# Single substitutions in a minibinder against a Calditrichota cyclic nucleotide-binding protein

The target is a cyclic nucleotide-binding domain-containing protein from Calditrichota.

Target sequence: MTVKEVLSKHPFFKEFNDSQLNRIAEGSSFIQFNAGQFIFKEGEDARQFYLILNGMVSLEVHVPNRGPVNIERIDAQDVLGWSWLYPPHRWHFDARAEEEITALNIDGKFLLKMIEEDHEIGFNVMRRIAMVMEHRLQSTRLKLMQVYDIYKEPVLERQKWQSLL

Starting binder sequence: MDLSEALDDAFLQIVENAKSVSELVEIAYRFNMKLYEIVKEALSGEKTEKEIARAVQREIKRVIRAVQ

The two are predicted to dock like this:
Amino acid sequence: MTVKEVLSKHPFFKEFNDSQLNRIAEGSSFIQFNAGQFIFKEGEDARQFYLILNGMVSLEVHVPNRGPVNIERIDAQDVLGWSWLYPPHRWHFDARAEEEITALNIDGKFLLKMIEEDHEIGFNVMRRIAMVMEHRLQSTRLKLMQVYDIYKEPVLERQKWQSLL
Amino acid sequence: MDLSEALDDAFLQIVENAKSVSELVEIAYRFNMKLYEIVKEALSGEKTEKEIARAVQREIKRVIRAVQ
Repeated sequence: MTVKEVLSKHPFFKEFNDSQLNRIAEGSSFIQFNAGQFIFKEGEDARQFYLILNGMVSLEVHVPNRGPVNIERIDAQDVLGWSWLYPPHRWHFDARAEEEITALNIDGKFLLKMIEEDHEIGFNVMRRIAMVMEHRLQSTRLKLMQVYDIYKEPVLERQKWQSLL
Repeated sequence: MDLSEALDDAFLQIVENAKSVSELVEIAYRFNMKLYEIVKEALSGEKTEKEIARAVQREIKRVIRAVQ
């Protein structure tokens, strides 16, 4: 399948028209990662937006005295990597291939420039990012609650928490 | 309102009050990154339960203020 055919079938781009997909395809290429390979590591320059086509990615943070801890899994039909959007354009997590990964790599600078220069593409891309970001925020909320339940608050502190609202 | 409800309300206020889709994405991105830093602190055991709860409260207040 061509890059454009893959883009047209990916959920992230479902509302994009043919002309827009052609433009995005210009900055896109296929890439593969072996099981166990790091796609990117925390602190590295964030230059890629990945569309996951096959496989499972583990998003991990390094926790002092614990080592790597999985915070989320990103599977096929999802996207990976947001830090190219905003300064300082550096990854906040390790992304590790749990199994062989097939993905499209969209160049981050290319995509940023396209968002700025083509207002229709820009709106469509940013709207899709917003929808995925809402899902990511809900995942982070759930992770916080899992960790927070381990460190449960006394009843008094819970009442104080409620009063802030 | 418990911590989960307070976070959900903050997410809703971002969506309802952001001035543009671009502002929404940036605020949500930065809020998410701050929350993950708090997750790391909680998992490390370096902070007390009260300190973690307070850190979450601070970020919620900042986000709500940013969209007003």

All structures are computed, and every change in binding is a prediction drawn from the modelled interface, not a measurement.

## The binder's N-terminal region and the start of helix 2

The first variant, D2E, performs about as well in silico as the starting design, which remains the baseline. Binder Asp2 lies in the N-terminal loop and makes no consistent contact with the target. Glutamate, with the same charge and one more methylene, makes none either. Elsewhere, binder Arg30 loses its hydrogen bond to the backbone of target Pro87, and binder Leu43 leaves target Val69, at no evident cost.

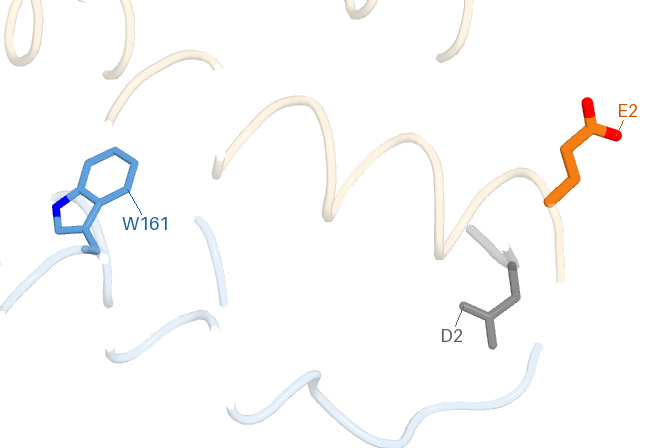
The D2E site is shown with target Trp161, with the old side chain in gray, the new one in orange and the target in blue. These views use one predicted model apiece and draw its polar contacts as dashes; the text counts only contacts that most of the models share.

V21I, in helix 2 of the binder, is predicted to be harmless but brings no gain, so it is not kept. Val21 rests against target Met126, and the larger isoleucine also reaches target Phe123 and Arg127. The site apparently has room for another methyl group, but touching more residues does not by itself improve the prediction.

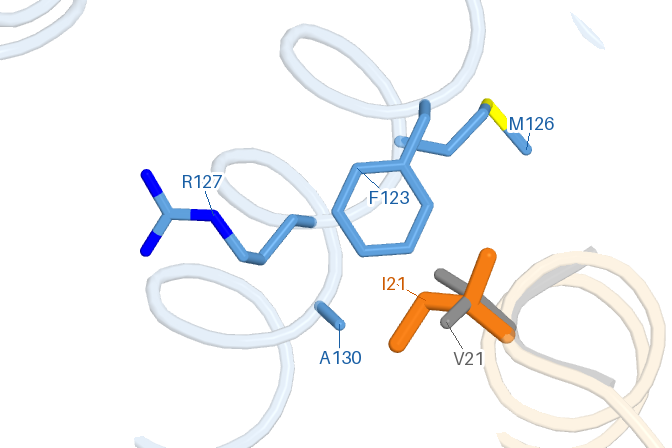
A close-up shows V21I with target Phe123, Met126, Arg127 and Ala130.

F11Y is predicted to destabilize the complex, and the baseline stands. In binder helix 1, Phe11 lies against Leu137, Gln138 and Arg141 of a target helix. Tyrosine still packs against Leu137 and Arg141 and adds hydrogen bonding to the target backbone there, but it loses Gln138. A hydroxyl must give up water to enter an interface, and the new bonding may not repay that cost or the altered fit of the ring.

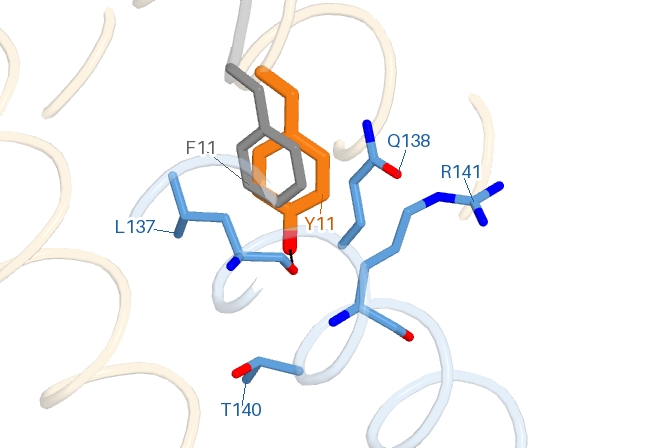
F11Y is drawn beside target Leu137, Gln138, Thr140 and Arg141.

S4A outperforms the baseline in silico and replaces it. Ser4, near the start of binder helix 1, hydrogen-bonds to target Arg141 and touches Met145. Alanine gives up both interactions and sits against target Lys152 instead, while binder Leu43 loses contact with target Val69. These contacts do not readily explain the gain. Alanine favors helices more than serine does, so it may steady helix 1 or let it settle differently on the target.

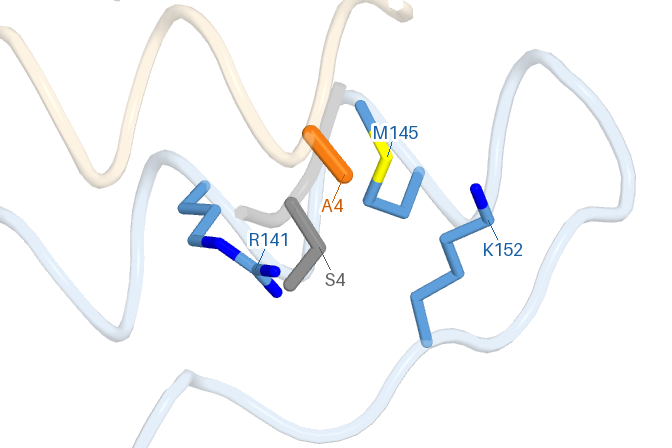
The view of S4A includes target Arg141, Met145 and Lys152.

## The middle of helix 2 and the end of helix 1

On the baseline that now carries Ala4, N32Q has a neutral predicted effect and is set aside. Binder Asn32, midway along helix 2, packs against target Leu137 and hydrogen-bonds to Thr140. The longer glutamine keeps both interactions and adds a hydrogen bond to the Leu137 backbone. Around it, binder Ala28 and Leu43 gain contact with target Met133 and Val69, respectively, while binder Leu35 and Ala42 lose target Leu144 and Val147. Either amide seems to suit this site.

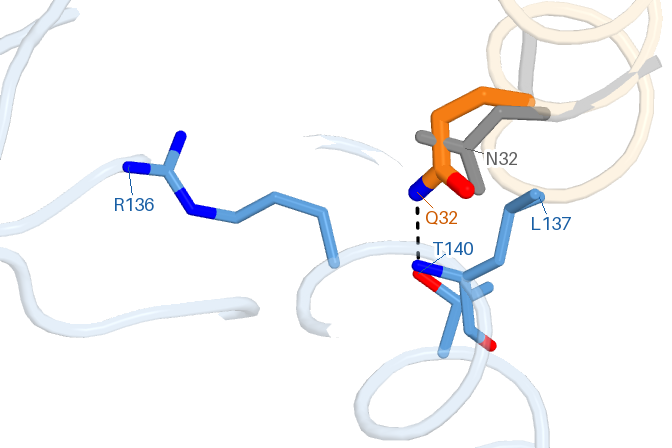
N32Q appears with target Arg136, Leu137 and Thr140.

For E26V, the predicted effect is strongly negative, and the substitution is dropped. Binder Glu26 in helix 2 lies against target Tyr86, a loop residue, and shares a backbone hydrogen bond with it. Valine preserves both interactions, so the local contacts do not account for the result. Farther away, binder Leu7 loses target Arg141 and binder Leu35 loses target Leu144. Removing the charge, or placing a β-branched residue in the helix, could shift how the binder sits, although neither cause is established.

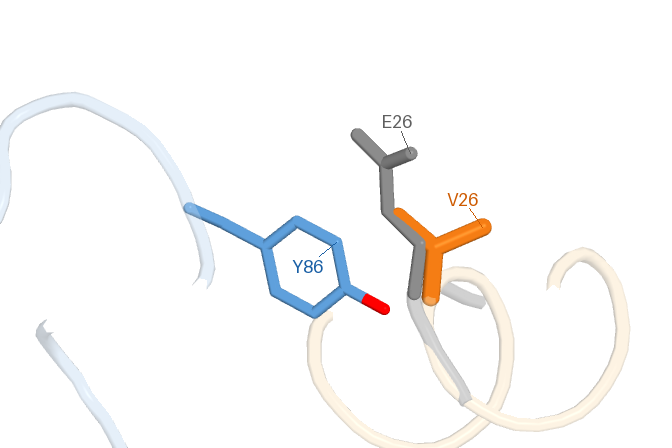
E26V is shown next to target Tyr86.

I14E also underperforms the baseline in silico by a wide margin and is discarded. Ile14, in binder helix 1, only grazes target Trp161. With glutamate, the model cannot place the binder reliably, so there are no new contacts to compare. One plausible reading is that isoleucine supports the binder's own hydrophobic packing beside the tryptophan, where a carboxylate would be poorly solvated. Slight contact with the target does not make a position free to change.

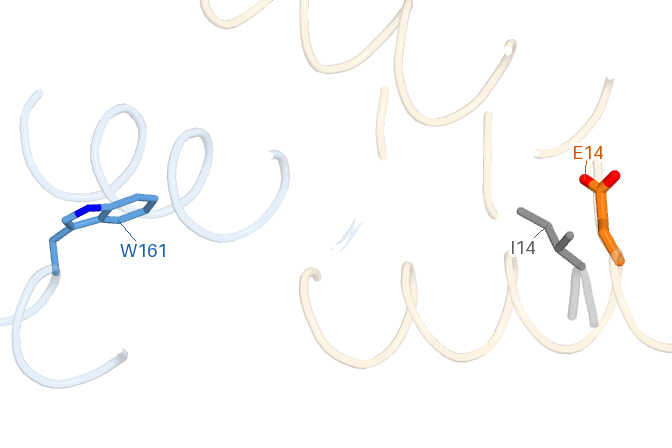
The I14E close-up includes target Trp161.

## The end of helix 2 and helix 3

L43A is predicted to be harmful, so leucine stays. At the end of binder helix 2, Leu43 bridges target Val63 in a strand and Val147 in a helix, and it forms a backbone hydrogen bond with target Arg66. Alanine retains only the Val63 contact, and binder Met33 also separates from target Phe93. A methyl group is probably too short to span this hydrophobic gap.

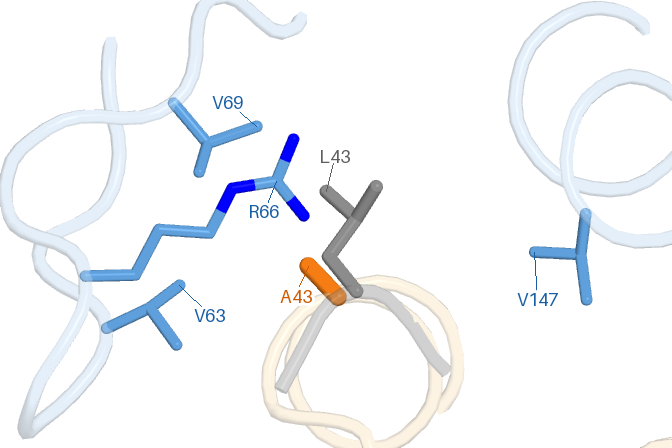
L43A is drawn with target Val63, Arg66, Val69 and Val147.

A53E leaves the predicted stability of the complex essentially unchanged and is not carried forward. In the baseline, Ala53 of binder helix 3 has a backbone hydrogen bond with target Tyr148. Glutamate only brushes that tyrosine, and binder Leu35 loses target Leu144. The position probably lies at the rim of the interface, where a charged side chain can stay in water.

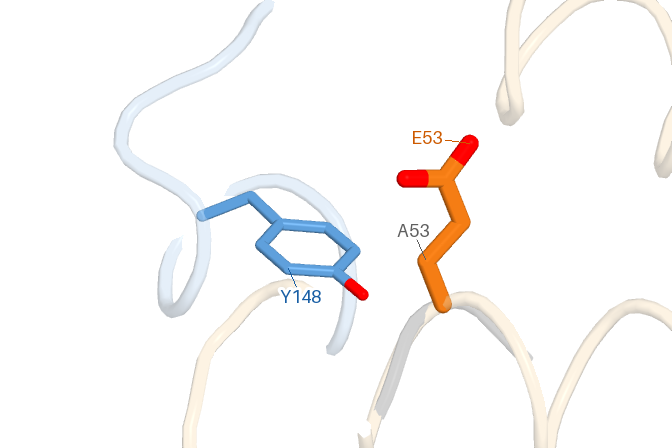
A53E is pictured alongside target Tyr148.

V39D is predicted to destabilize the complex severely and is rejected. Binder Val39, in helix 2, packs against target Lys143 and Leu144. Aspartate has only marginal contact with those residues and with target Val147, and it forms no salt bridge despite the nearby lysine. The site seems to need a nonpolar surface, and aspartate's poor helix propensity may add to the penalty.

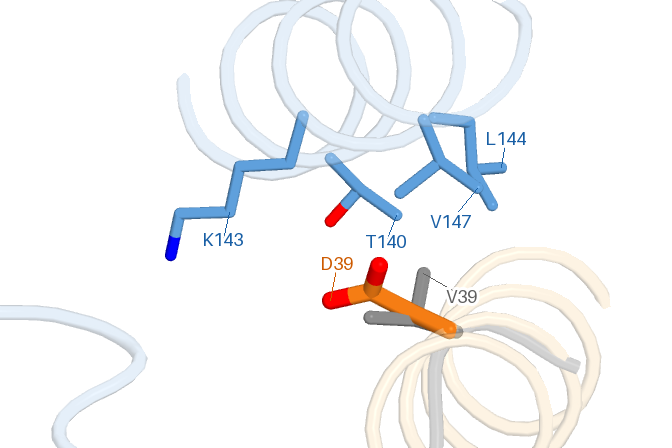
The V39D site is shown with target Thr140, Lys143, Leu144 and Val147.

## The surface around target Ala130 and Trp161

The predicted effect of L24I is negligible, and the baseline keeps its leucine. Binder Leu24, in helix 2, touches both target Ala130 and Trp161. Isoleucine, an isomer that branches closer to the backbone, holds Trp161 but leaves Ala130. New contacts may offset that loss: binder Asp8 meets target Arg158, binder Val21 meets target Arg127, and binder Ala28 meets target Trp161.

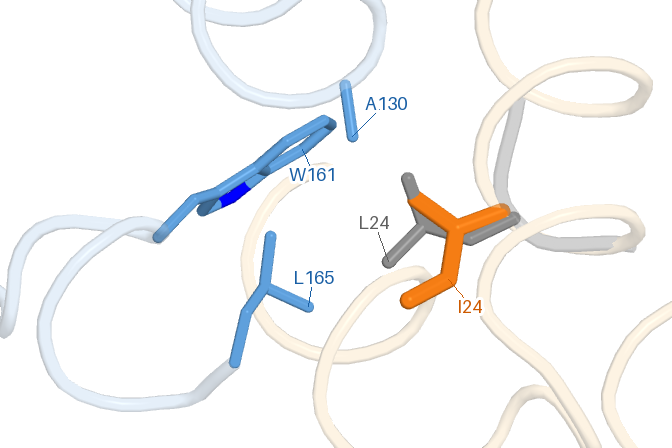
L24I is displayed with target Ala130, Trp161 and Leu165.

At the same position, L24F underperforms in silico and is not adopted. Phenylalanine keeps target Ala130 but loses Trp161, while binder Val21 parts from target Phe123 and binder Leu35 from target Leu144. Together, the two variants suggest that Trp161 is the more valuable partner, and that a leucine-sized aliphatic side chain fits against it better than a rigid ring does.

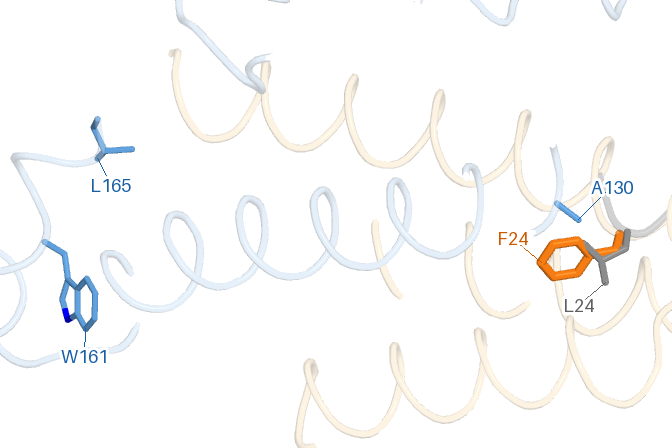
L24F is displayed with target Ala130, Trp161 and Leu165.

V25E is predicted to be very harmful, and the baseline is retained. Binder Val25, in helix 2, sits in a hydrophobic cluster formed by target Tyr86, Met126, Ile129 and Ala130. The glutamate variant yields no dependable model of the complex. The likely reason is that a charge would be buried among side chains that offer it no counter-charge.

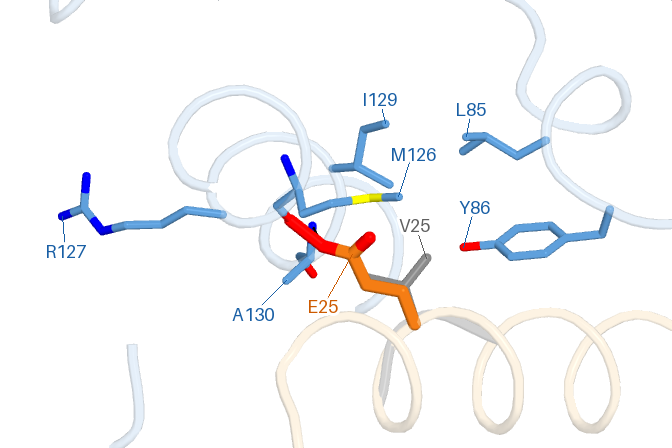
V25E is shown among target Leu85, Tyr86, Met126, Arg127, Ile129 and Ala130.

V15P is predicted to stabilize the complex, and this variant becomes the baseline, with Ala4 retained. Val15, late in binder helix 1, contacts target Trp161 and Leu164, whereas proline contacts Trp161 and Lys160. At the other end of the helix, binder Leu3 trades target Met145 for Leu144 and Ile150, and binder Leu7 also gains Leu144. In helix 2, binder Tyr29 loses its hydrogen bond to target His92 and binder Met33 leaves target Phe93. Proline usually disrupts a helix, but here its constrained backbone may reposition helix 1 for better hydrophobic packing, while its ring offers a suitable face to the tryptophan.

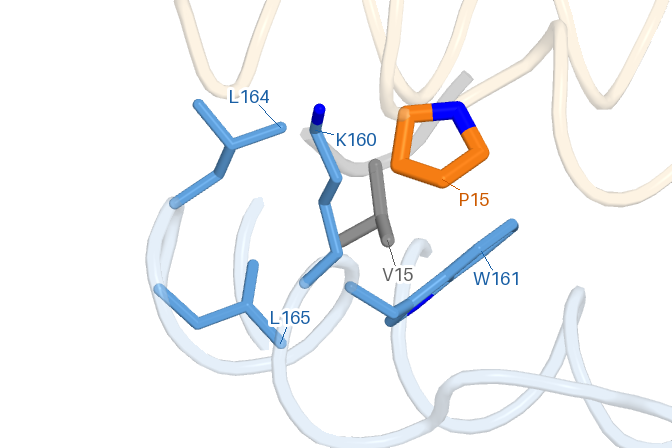
V15P is drawn with target Lys160, Trp161, Leu164 and Leu165.

## The target's aromatic loop residues

Against the baseline with Ala4 and Pro15, Y29E neither outperforms nor underperforms in silico, and tyrosine is kept. Binder Tyr29, in helix 2, packs against target Trp82, Ser83, Tyr86 and Met133 and hydrogen-bonds to Ser83. Glutamate still touches Tyr86 and Met133 and hydrogen-bonds to Trp82 instead. Binder Tyr36 gains target His92, while binder Glu26 loses its backbone hydrogen bond with target Tyr86. The carboxylate may be tolerated because it finds a hydrogen-bond donor, while its methylenes preserve some packing.

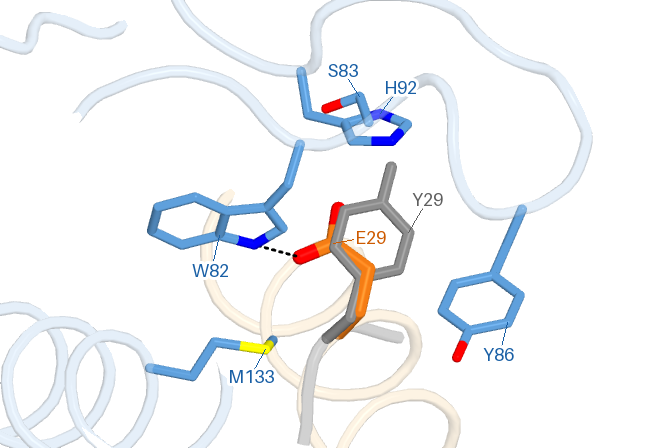
Y29E is shown with target Trp82, Ser83, Tyr86, His92 and Met133.

Y36K is predicted to be harmless without being helpful, so the baseline does not change. Binder Tyr36, farther along helix 2, lies against target Ile71, Phe93 and Thr140. Lysine keeps Ile71 and Phe93, exchanges Thr140 for Leu59, and forms a salt bridge with target Glu72. Binder Met33 regains target Phe93, but binder Lys40 loses its salt bridge with target Glu42. Lysine's long aliphatic stem probably stands in for the ring, and the ion pair gained may simply balance the one lost.

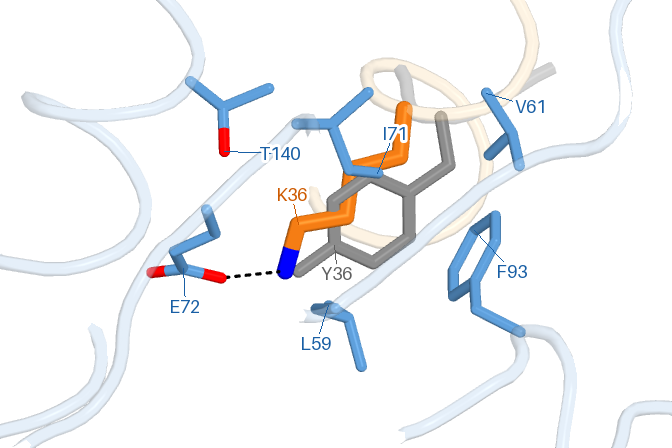
Y36K is shown with target Leu59, Val61, Ile71, Glu72, Phe93 and Thr140.

## The complete interface

The best design carries S4A and V15P. It outperforms the starting design in silico by a large margin, and its interface is modelled with confidence.

Final binder sequence: MDLAEALDDAFLQIPENAKSVSELVEIAYRFNMKLYEIVKEALSGEKTEKEIARAVQREIKRVIRAVQ

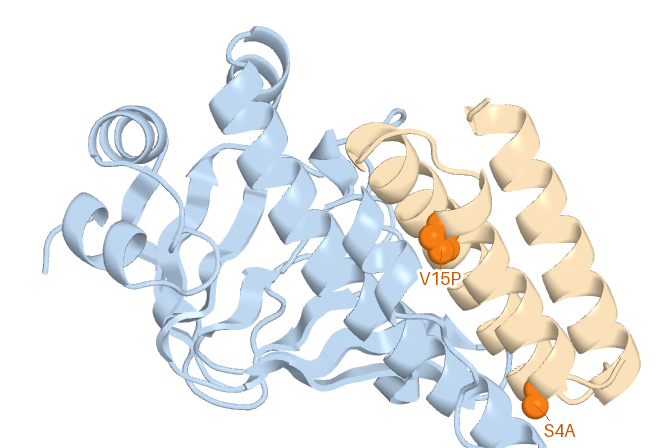
The whole final complex is shown with the target in pale blue, the binder in pale orange and the side chains that differ from the start as orange spheres.

The predictions favor a largely hydrophobic binder face laid along the target's helical surface from Met126 to Tyr148. On binder helix 2, this means a compact nonpolar residue at 25 for the cluster around target Ile129, and another at 39 against target Leu144. Position 43 needs enough aliphatic length to bridge target Val63 and Val147, and leucine or isoleucine at 24 maintains contact with target Trp161.

On binder helix 1, the predictions favor alanine over serine at 4, phenylalanine over tyrosine at 11, isoleucine over glutamate at 14, and proline over valine at 15. In the final model, binder Leu3 and Leu7 pack against target Leu144. Binder Asp2, Asp8 and Lys40 form salt bridges with target Lys152, Arg141 and Glu42, respectively, although their individual value is not established.

Binder positions 21, 29, 32, 36 and 53 accept the alternatives tried, including charged residues at 29 and 36 that find a polar partner. The predictions argue against acidic residues at binder positions 14, 25 and 39, phenylalanine at 24, alanine at 43, and valine in place of Glu26. An added hydrogen bond or salt bridge is not enough to improve predicted binding in any of these variants, so preserving the hydrophobic fit appears to come first.